# Substitutions in a nanobody designed against an ArsR-family regulator

The starting design was a 119-residue nanobody (VHH) directed at a bacterial transcriptional regulator of the ArsR family. Binding was never measured; all structures and outcomes were computed predictions.

Target: MIIDHREATLARQCGHPCLEQVRLGDVLAALSDPVRLSIMCALSDGEERAWGDFCEPVAKSTLSHHMKVLREAGLIVTRHEGTRCFVRRRDEVDEIYPDLVSTVLSLAHRERNAKEGA

Starting design: QVQLVESGGGLVQAGGSLRLSCTASGRTSSILAIAWFRQAPGKEREFLATVFNYVALTYYMDSVKGRFTISRDKGKNTVYLQMDSLKPEDTAVYYCTASAFDPDFKSYWGQGTQVTVSS

In silico complex, binder last:
């Protein structure tokens, strides 16, 4: 899959900022929520995944709300195919903020492992 | 793609304790969170607690906070609900469920396990 085609399509779609419009403050705010951090960890392999909206295990918010915040911050790419929704990590943000997302996710993983090892 | 099996239900006296288990199999890496629900006869399902797969985060309904503890084993394939200070009003069928990335939009629920708390 050619990255240039995907970024050009995203630049024309509502809810996905152009890479030049991605702001550090929005990225950090999006990653500060534990649910959104967990979602980004689940997507860290870069693979596209299908998802539906699940409310109950996340007591205060729907999964769709968290996906919207991540998408508008520039951290994920979503697409619809009929009634199906698909999501992947937006690796192209690493061109703007090298190491930022990967470091945050690595620290989240280490924090979880430390608590499980105790 | 994900299967969930509950165990550990049974009959217990008020004030007693039980530990429920929810064992996941299949594509467990797709699981974002595991939650426990219960349903008493004639009532709607009630959320109790959730634990996330990738971060150290749990949530509890206020009515069970302090009495119930959700946890996960080191292998990440089994989630527990430790229920202490049980009351007759805790009598219900207890279900585990998974929030997961799923191409077929299927909800993942276990079969349920009966908990009965006697006076």
């Amino acid at each position: 899959m050619i990255i240039d085609h995907r970024e050009a399509t995203l630049a024309r779609q509502c809810g996905h900022p152009c890479l030049e419009q991605v702001r550090l403050g929005d990225v950090l705010a999006a990653l500060s929520d534990p649910v959104r951090l967990s979602i980004m960890c689940a997507l860290s392999d870069g693979e596209e995944r299908a998802w539906g909206d699940f409310c109950e295990p996340v007591a205060k918010s729907t999964l769709s709300h968290h996906m919207k915040v991540l998408r508008e911050a520039g951290l994920i790419v979503t697409r619809h195919e009929g009634t199906r929704c698909f999501v992947r990590r937006r690796d192209e943000v690493d061109e703007i903020y090298p190491d930022l997302v990967s470091t945050v996710l690595s620290l989240a993983h280490r924090e979880r492992n430390a608590k499980e090892g105790a | 793609q994900v299967q969930l099996v509950e165990s550990g239900g049974g009959l217990v006296q008020a004030g007693g304790s039980l530990r429920l288990s929810c064992t996941a199999s299949g594509r467990t890496s797709s699981i974002l969170a595991i939650a426990w629900f219960r349903q008493a006869p004639g009532k709607e399902r009630e959320f109790l607690a959730t634990v996330f797969n990738y971060v150290a985060l749990t949530y509890y309904m206020d009515s069970v906070k302090g009495r119930f503890t959700i946890s996960r084993d080191k292998g990440k394939n089994t989630v527990y609900l430790q229920m202490d200070s049980l009351k007759p009003e805790d009598t219900a069928v207890y279900y585990c469920t998974a929030s997961a990335f799923d191409p077929d939009f299927k909800s993942y629920w276990g079969q349920g396990t009966q908990v009965t708390v006697s006076s």

CDR1 and CDR2 lay along the target helix carrying Ser38, with CDR2 also reaching target Arg112 and Lys115. CDR3 met target Leu43, Met67, Arg84 and the loop from Arg49 to Phe54. Numbering is sequential along each chain, not an antibody scheme. Every substitution was made in the binder and compared with the parent sequence, the best design up to that trial.

## Trial 1: p.Phe101Pro

Phe101 in CDR3 occupied a largely nonpolar pocket formed by target Ala42, Leu43, Arg49, Trp51, Met67 and Val87. With proline there, binding was expected to fall far below that of the parent sequence. No reliable pose emerged. Proline probably reached too little of the pocket and constrained the loop.

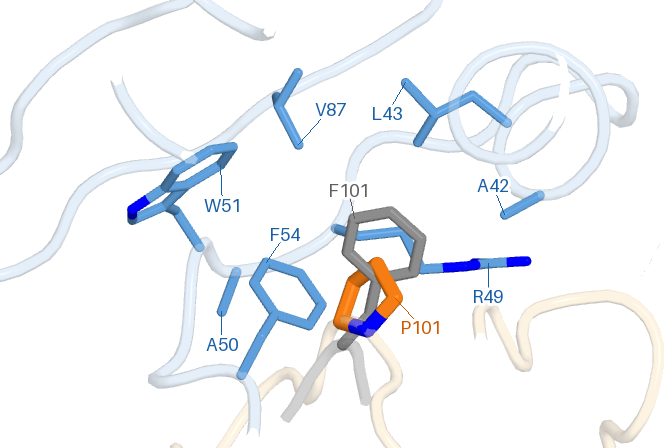
p.Phe101Pro near target Leu43, Arg49 and Trp51, with the old side chain gray, the new one orange and target residues blue. These views use one predicted model apiece and draw its polar contacts as dashes; some don't hold up in repeat predictions, and the text doesn't count them.

## Trial 2: p.Ser99Thr and p.Lys106Thr

In CDR3, Ser99 rested against target Phe54, while Lys106 had no consistent partner. The variant was predicted to engage the target much less tightly. Its placement was uncertain. A branched threonine may have crowded target Phe54, but the substitutions were not separated.

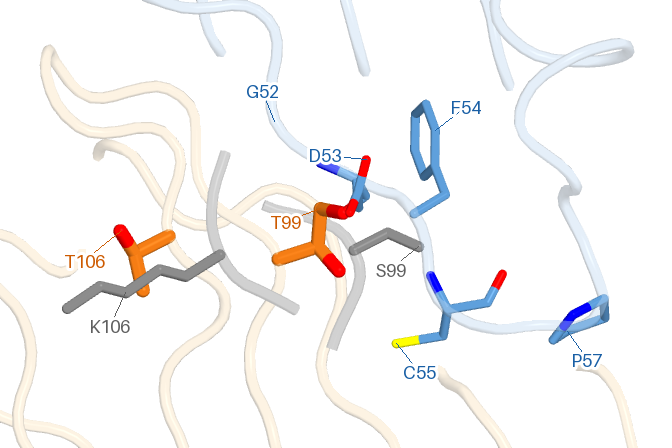
p.Ser99Thr and p.Lys106Thr with target Asp53, Phe54 and Cys55.

## Trial 3: p.Leu32Arg

Leu32 in CDR1 lay against Ser38 and Ile39 of the target helix. According to the model, arginine greatly decreased binding. No dependable complex formed, perhaps because a long, charged side chain suited this uncharged patch poorly.

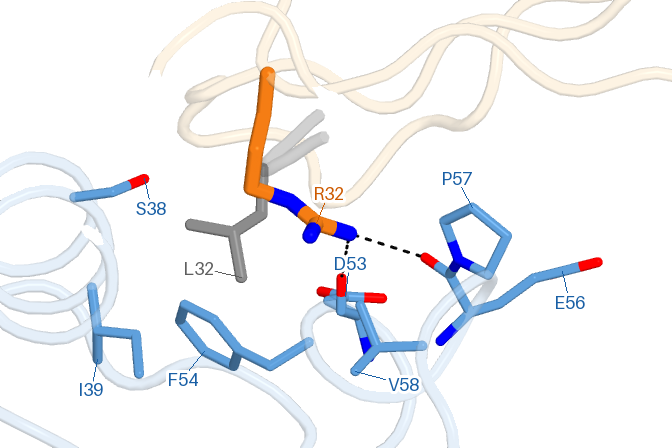
p.Leu32Arg near target Ser38, Ile39 and Phe54.

## Trial 4: p.Phe105Val

Phe105 in CDR3 contacted target Gly52 and Arg84. Valine seemed not to matter for predicted binding, and was not kept. Val105 had no lasting partner, but binder Asp102 gained a backbone hydrogen bond to target Gly52, while contacts shifted elsewhere. The ring appeared dispensable.

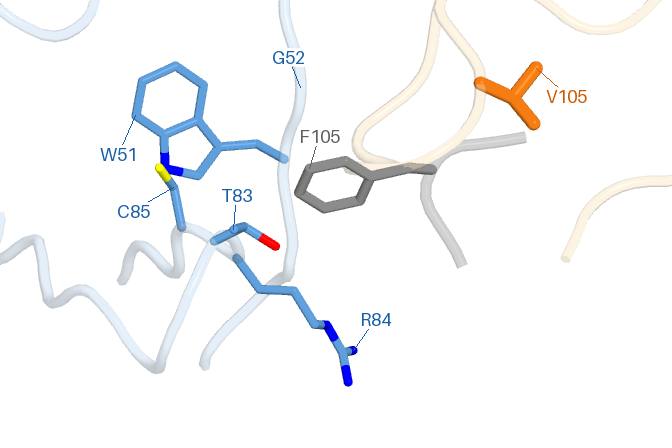
p.Phe105Val near target Trp51, Gly52 and Arg84.

## Trial 5: p.Asn53Gln and p.Phe101Trp

Asn53 in CDR2 made a backbone hydrogen bond with target Arg112, and Phe101 filled the pocket at target Leu43. The variant was predicted to bind far less strongly. It could not be positioned with confidence. Tryptophan may have overfilled the pocket, although glutamine could have contributed.

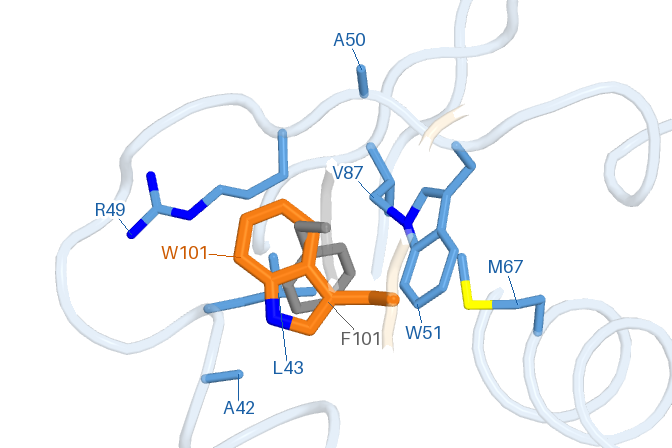
p.Phe101Trp among target Leu43, Trp51 and Met67.

## Trial 6: p.Tyr54Gln

Tyr54 in CDR2 covered target Ser38, Cys41 and Ala42. With glutamine, binding was expected to decrease. The pose became unreliable, suggesting that these small helix residues were better covered by a flat ring than by a flexible, polar chain.

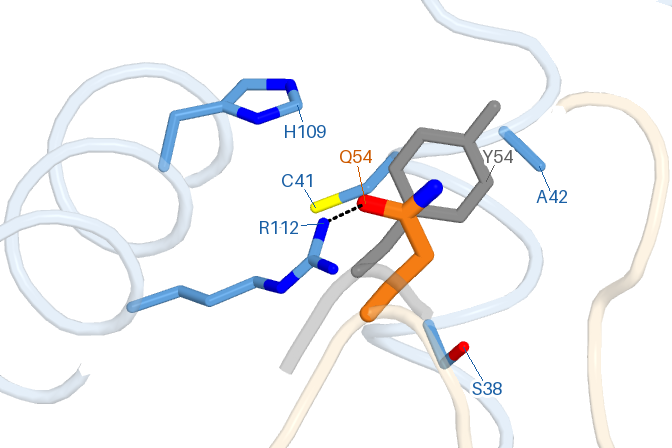
p.Tyr54Gln near target Ser38, Cys41 and Ala42.

## Trial 7: p.Ala33Phe and p.Phe101Tyr

Ala33 in CDR1 had no regular target contact, whereas Phe101 sat in the pocket lined by target Met67. The modelled binder engaged the target much less tightly. No convincing pose resulted. Burying the tyrosine hydroxyl may have been costly, though this trial could not apportion the effect.

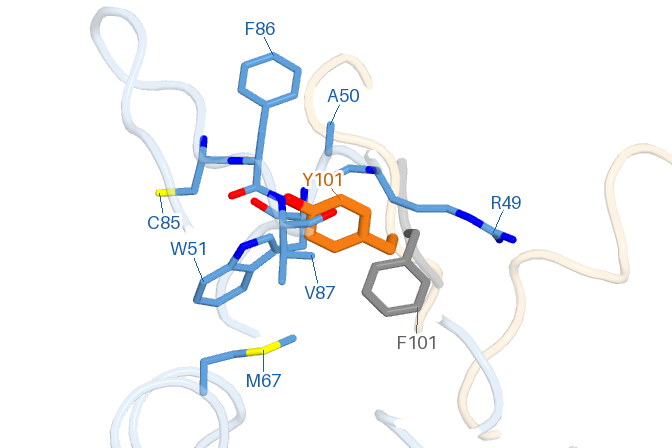
p.Phe101Tyr, laid onto the earlier design's pose, with target Trp51, Met67 and Val87.

## Trial 8: p.Ala33Phe and p.Ser99Ala

Ala33 lacked a steady partner, and Ser99 touched target Phe54. According to the model, the pair increased binding, and both entered the parent sequence. Ala99 retained that contact, while Phe33 made no persistent one. Binder Phe101 additionally reached target Ile39, and framework Arg72 met target Glu116. A small nonpolar residue plausibly suited the target's ring, but neither substitution was isolated. Tolerance of Phe33 here pointed toward Tyr101 as the liability in trial 7.

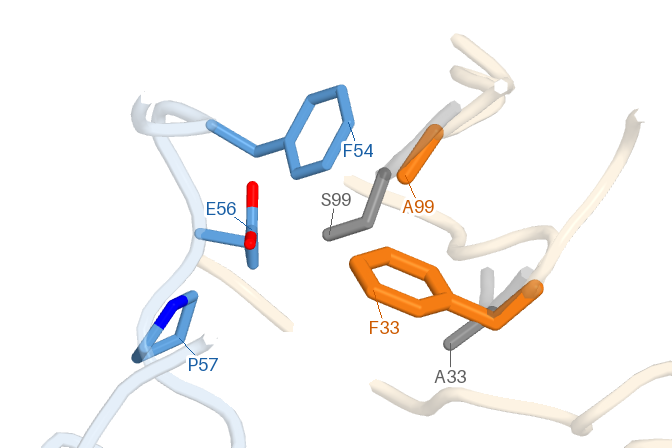
p.Ser99Ala and p.Ala33Phe with target Phe54, Glu56 and Pro57.

## Trial 9: p.Phe33Ser and p.Ala100Val

Phe33 had no stable contact, and Ala100 in CDR3 grazed target Phe54. The pair seemed to hurt predicted binding. Ser33 brushed target Glu56 and Val100 remained marginal, while binder Phe101 lost target Trp51. Valine may have displaced CDR3, or removing the ring at 33 may have loosened its support.

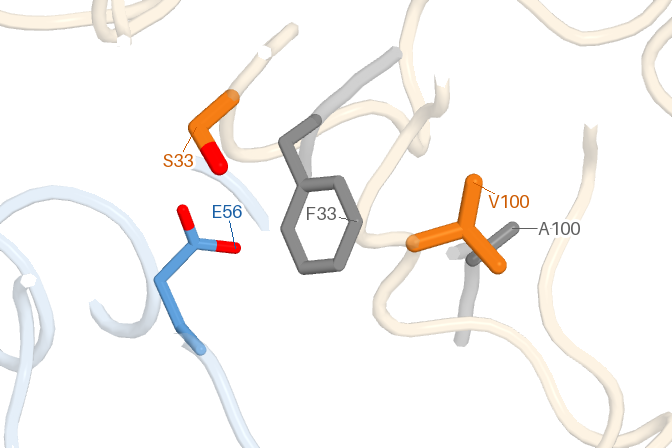
p.Phe33Ser and p.Ala100Val with target Glu56.

## Trial 10: p.Ser30Gly and p.Asp102Tyr

Ser30 in CDR1 lightly touched target Ala42 and Arg49; Asp102 in CDR3 shared a backbone hydrogen bond with target Ala50. The variant was predicted to bind less strongly. Gly30 lost contact, and Tyr102 traded the backbone bond for a hydrogen bond to target Asp45 and packing against target Arg49. Binder Phe101 lost target Trp51 and Met67, so the new contacts may have come at the pocket's expense.

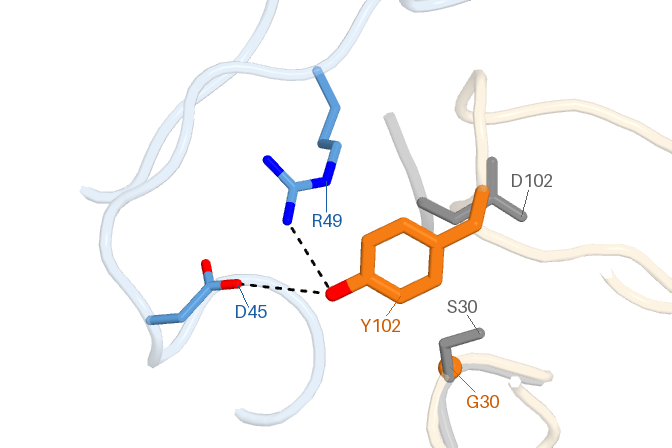
p.Asp102Tyr and p.Ser30Gly with target Asp45 and Arg49, the old binder laid onto the new pose.

## Trial 11: p.Phe52Ile and p.Ala99Tyr

Phe52 in CDR2 contacted target Val35 and Val58, and Ala99 adjoined target Phe54. Binding was expected to drop sharply. The binder had no settled position. Tyrosine was possibly too bulky at 99, and isoleucine may not have spanned the target's valines.

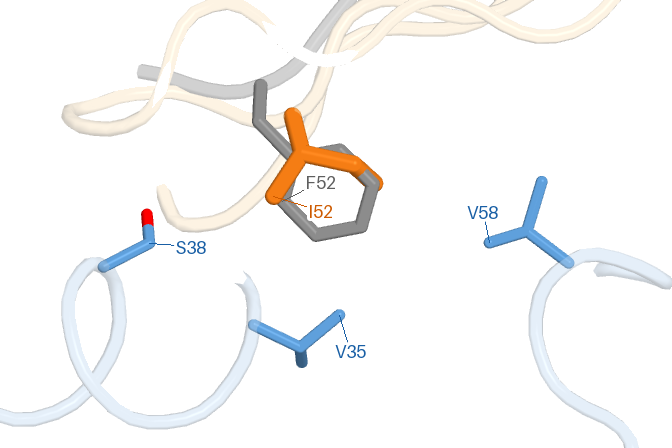
p.Phe52Ile, laid onto the earlier design's pose, with target Val35, Ser38 and Val58.

## Trial 12: p.Phe101Ala and p.Asp102Tyr

Phe101 filled the pocket and made a backbone hydrogen bond with target Arg49, while Asp102 paired with the backbone of target Ala50. This binder was predicted to engage the target far less tightly. No trustworthy pose remained. Tyr102 had been compatible with a pose in trial 10, so the emptied pocket was the likelier cause.

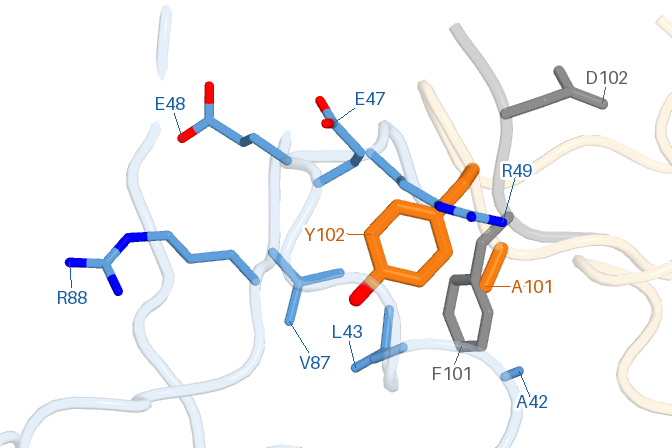
p.Phe101Ala and p.Asp102Tyr, laid onto the earlier design's pose, with target Leu43, Arg49 and Val87.

## Trial 13: p.Phe105Gly

Phe105 now lay against target Ala50, Trp51 and Gly52. According to the model, glycine increased binding, and it was carried forward. Gly105 only skimmed target Ala50 and Trp51, and contacts with target Val58 and Glu116 were lost elsewhere. The contacts did not explain the gain; added flexibility may have helped CDR3 settle.

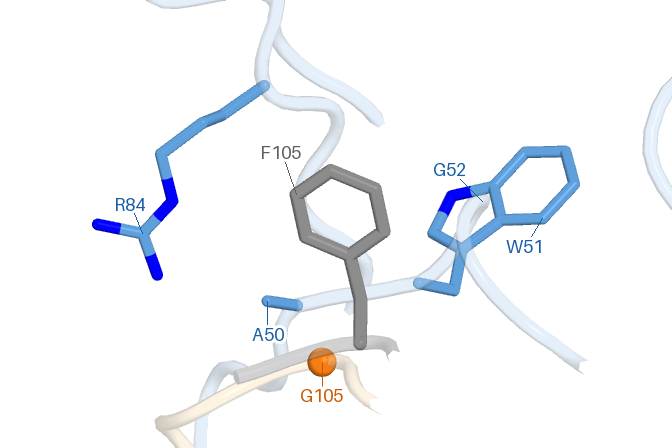
p.Phe105Gly near target Ala50, Trp51 and Gly52.

## Trial 14: p.Ala99Gly and p.Ala100Tyr

Ala99 rested on target Phe54, and Ala100 grazed target Ala50 and Phe54. The pair seemed to hurt predicted binding severely. Both new residues made only faint contact with target Phe54, and framework Phe37 lost target Cys55. Glycine removed a packing methyl group, and tyrosine apparently added bulk without replacing it.

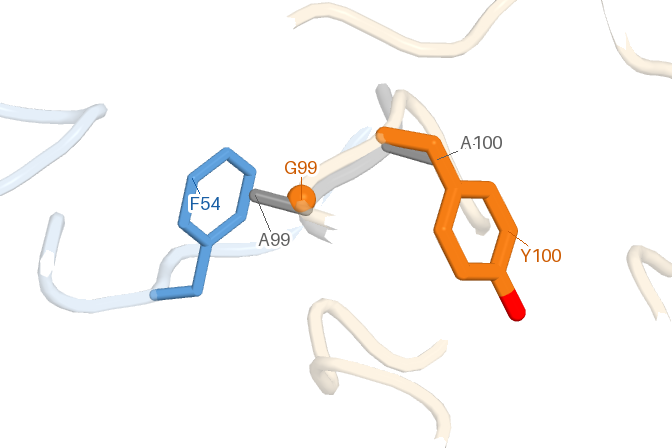
p.Ala100Tyr and p.Ala99Gly with target Phe54, the old binder laid onto the new pose.

## Trial 15: p.Ala100Ile

Ala100 was in marginal contact with target Ala50 and Phe54. The isoleucine variant was predicted to bind less strongly. Ile100 only brushed target Phe54, although binder Ser30 gained a hydrogen bond to target Arg49. Together with trials 9 and 14, this suggested that position 100 favored a small side chain.

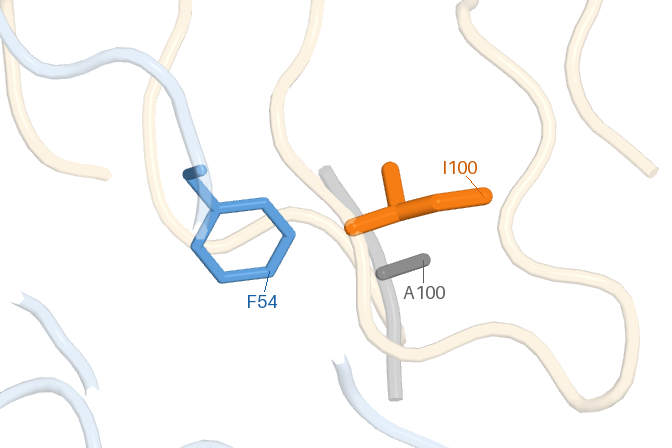
p.Ala100Ile beside target Phe54.

## Trial 16: p.Leu57Tyr and p.Pro103Leu

Leu57 in CDR2 contacted target Pro34, and Pro103 in CDR3 made a backbone hydrogen bond with target Arg84. Binding was expected to stay about level, and the parent sequence was retained. Tyr57 covered target Pro34 and Val35, whereas Leu103 had no lasting contact. A gain and a loss may have cancelled.

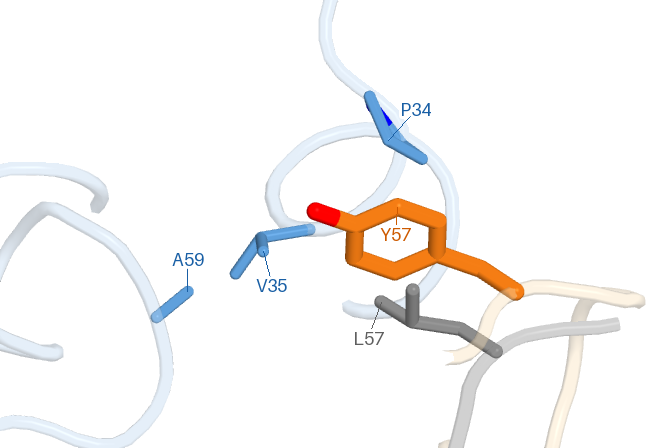
p.Leu57Tyr near target Pro34, Val35 and Ala59.

## Trial 17: p.Asn53Glu and p.Tyr54Phe

Asn53 bonded through the backbone to target Arg112, and Tyr54 touched target Ser38, Cys41, Ala42 and His109. The modelled variant engaged the target less tightly. Glu53 kept the backbone bond but formed no salt bridge, and Phe54 of the binder lost target His109. The missing hydroxyl or the added charge could have been responsible.

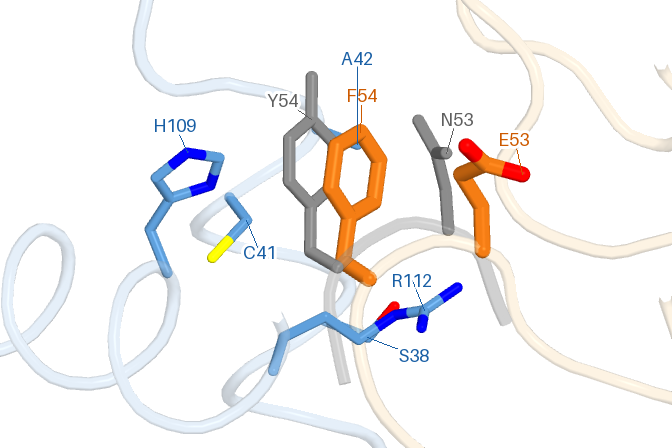
p.Tyr54Phe and p.Asn53Glu with target Cys41, His109 and Arg112.

## Trial 18: p.Leu57Tyr and p.Phe101Leu

Leu57 touched target Pro34, while Phe101 contacted the pocket broadly, including target Ile39, Leu43, Trp51 and Met67. According to the model, the pair increased binding, and both were kept. Tyr57 stayed on target Pro34, and Leu101 retained only target Leu43. Binder Leu32 gained a backbone hydrogen bond to target Ser38, and binder Phe52 and Val55 reached target Pro34 and Leu37, respectively, although Tyr54 lost target Ser38 and His109. A smaller hydrophobic residue may have let the binder reseat along the helix, but neither substitution was tested alone.

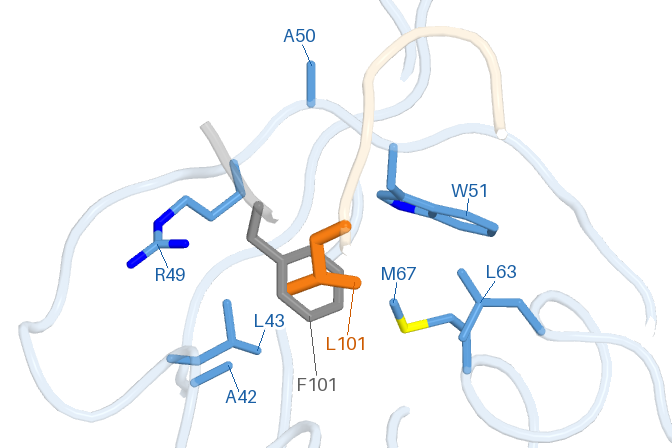
p.Phe101Leu among target Leu43, Trp51 and Met67.

## The final design and the target's preferences

The best design carried p.Ala33Phe, p.Leu57Tyr, p.Ser99Ala, p.Phe101Leu and p.Phe105Gly. It was predicted to bind far better than the starting design, with a confidently modelled interface.

Final design: QVQLVESGGGLVQAGGSLRLSCTASGRTSSILFIAWFRQAPGKEREFLATVFNYVAYTYYMDSVKGRFTISRDKGKNTVYLQMDSLKPEDTAVYYCTAAALDPDGKSYWGQGTQVTVSS

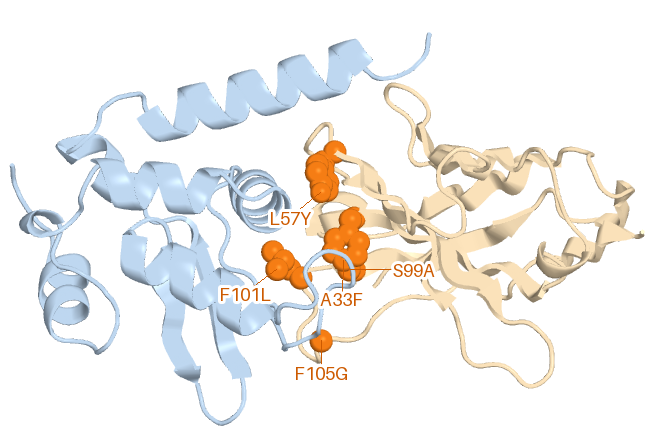
The final complex, with the target pale blue, the binder pale orange and side chains differing from the start as orange spheres.

The predictions favored hydrophobic and aromatic coverage of the target helix from Pro34 to Leu43, supplied by binder Leu32, Phe52, Tyr54, Val55 and Tyr57. Binder position 101 suited leucine or phenylalanine facing target Leu43. The target loop around Phe54 was met by binder Phe33 and a small Ala99, with alanine preferred at 100 and glycine at 105. Backbone hydrogen bonds joined binder Leu32, Asn53 and Asp102 to target Ser38, Arg112 and Gly52, respectively, and framework Arg72 formed a salt bridge with target Glu116.

The predictions disfavored arginine at binder position 32, glutamine at 54, isoleucine at 100 and proline at 101. Less certainly, because they came in paired substitutions, they also argued against alanine, tyrosine or tryptophan at 101, tyrosine at 102, and bulky or branched side chains at 99.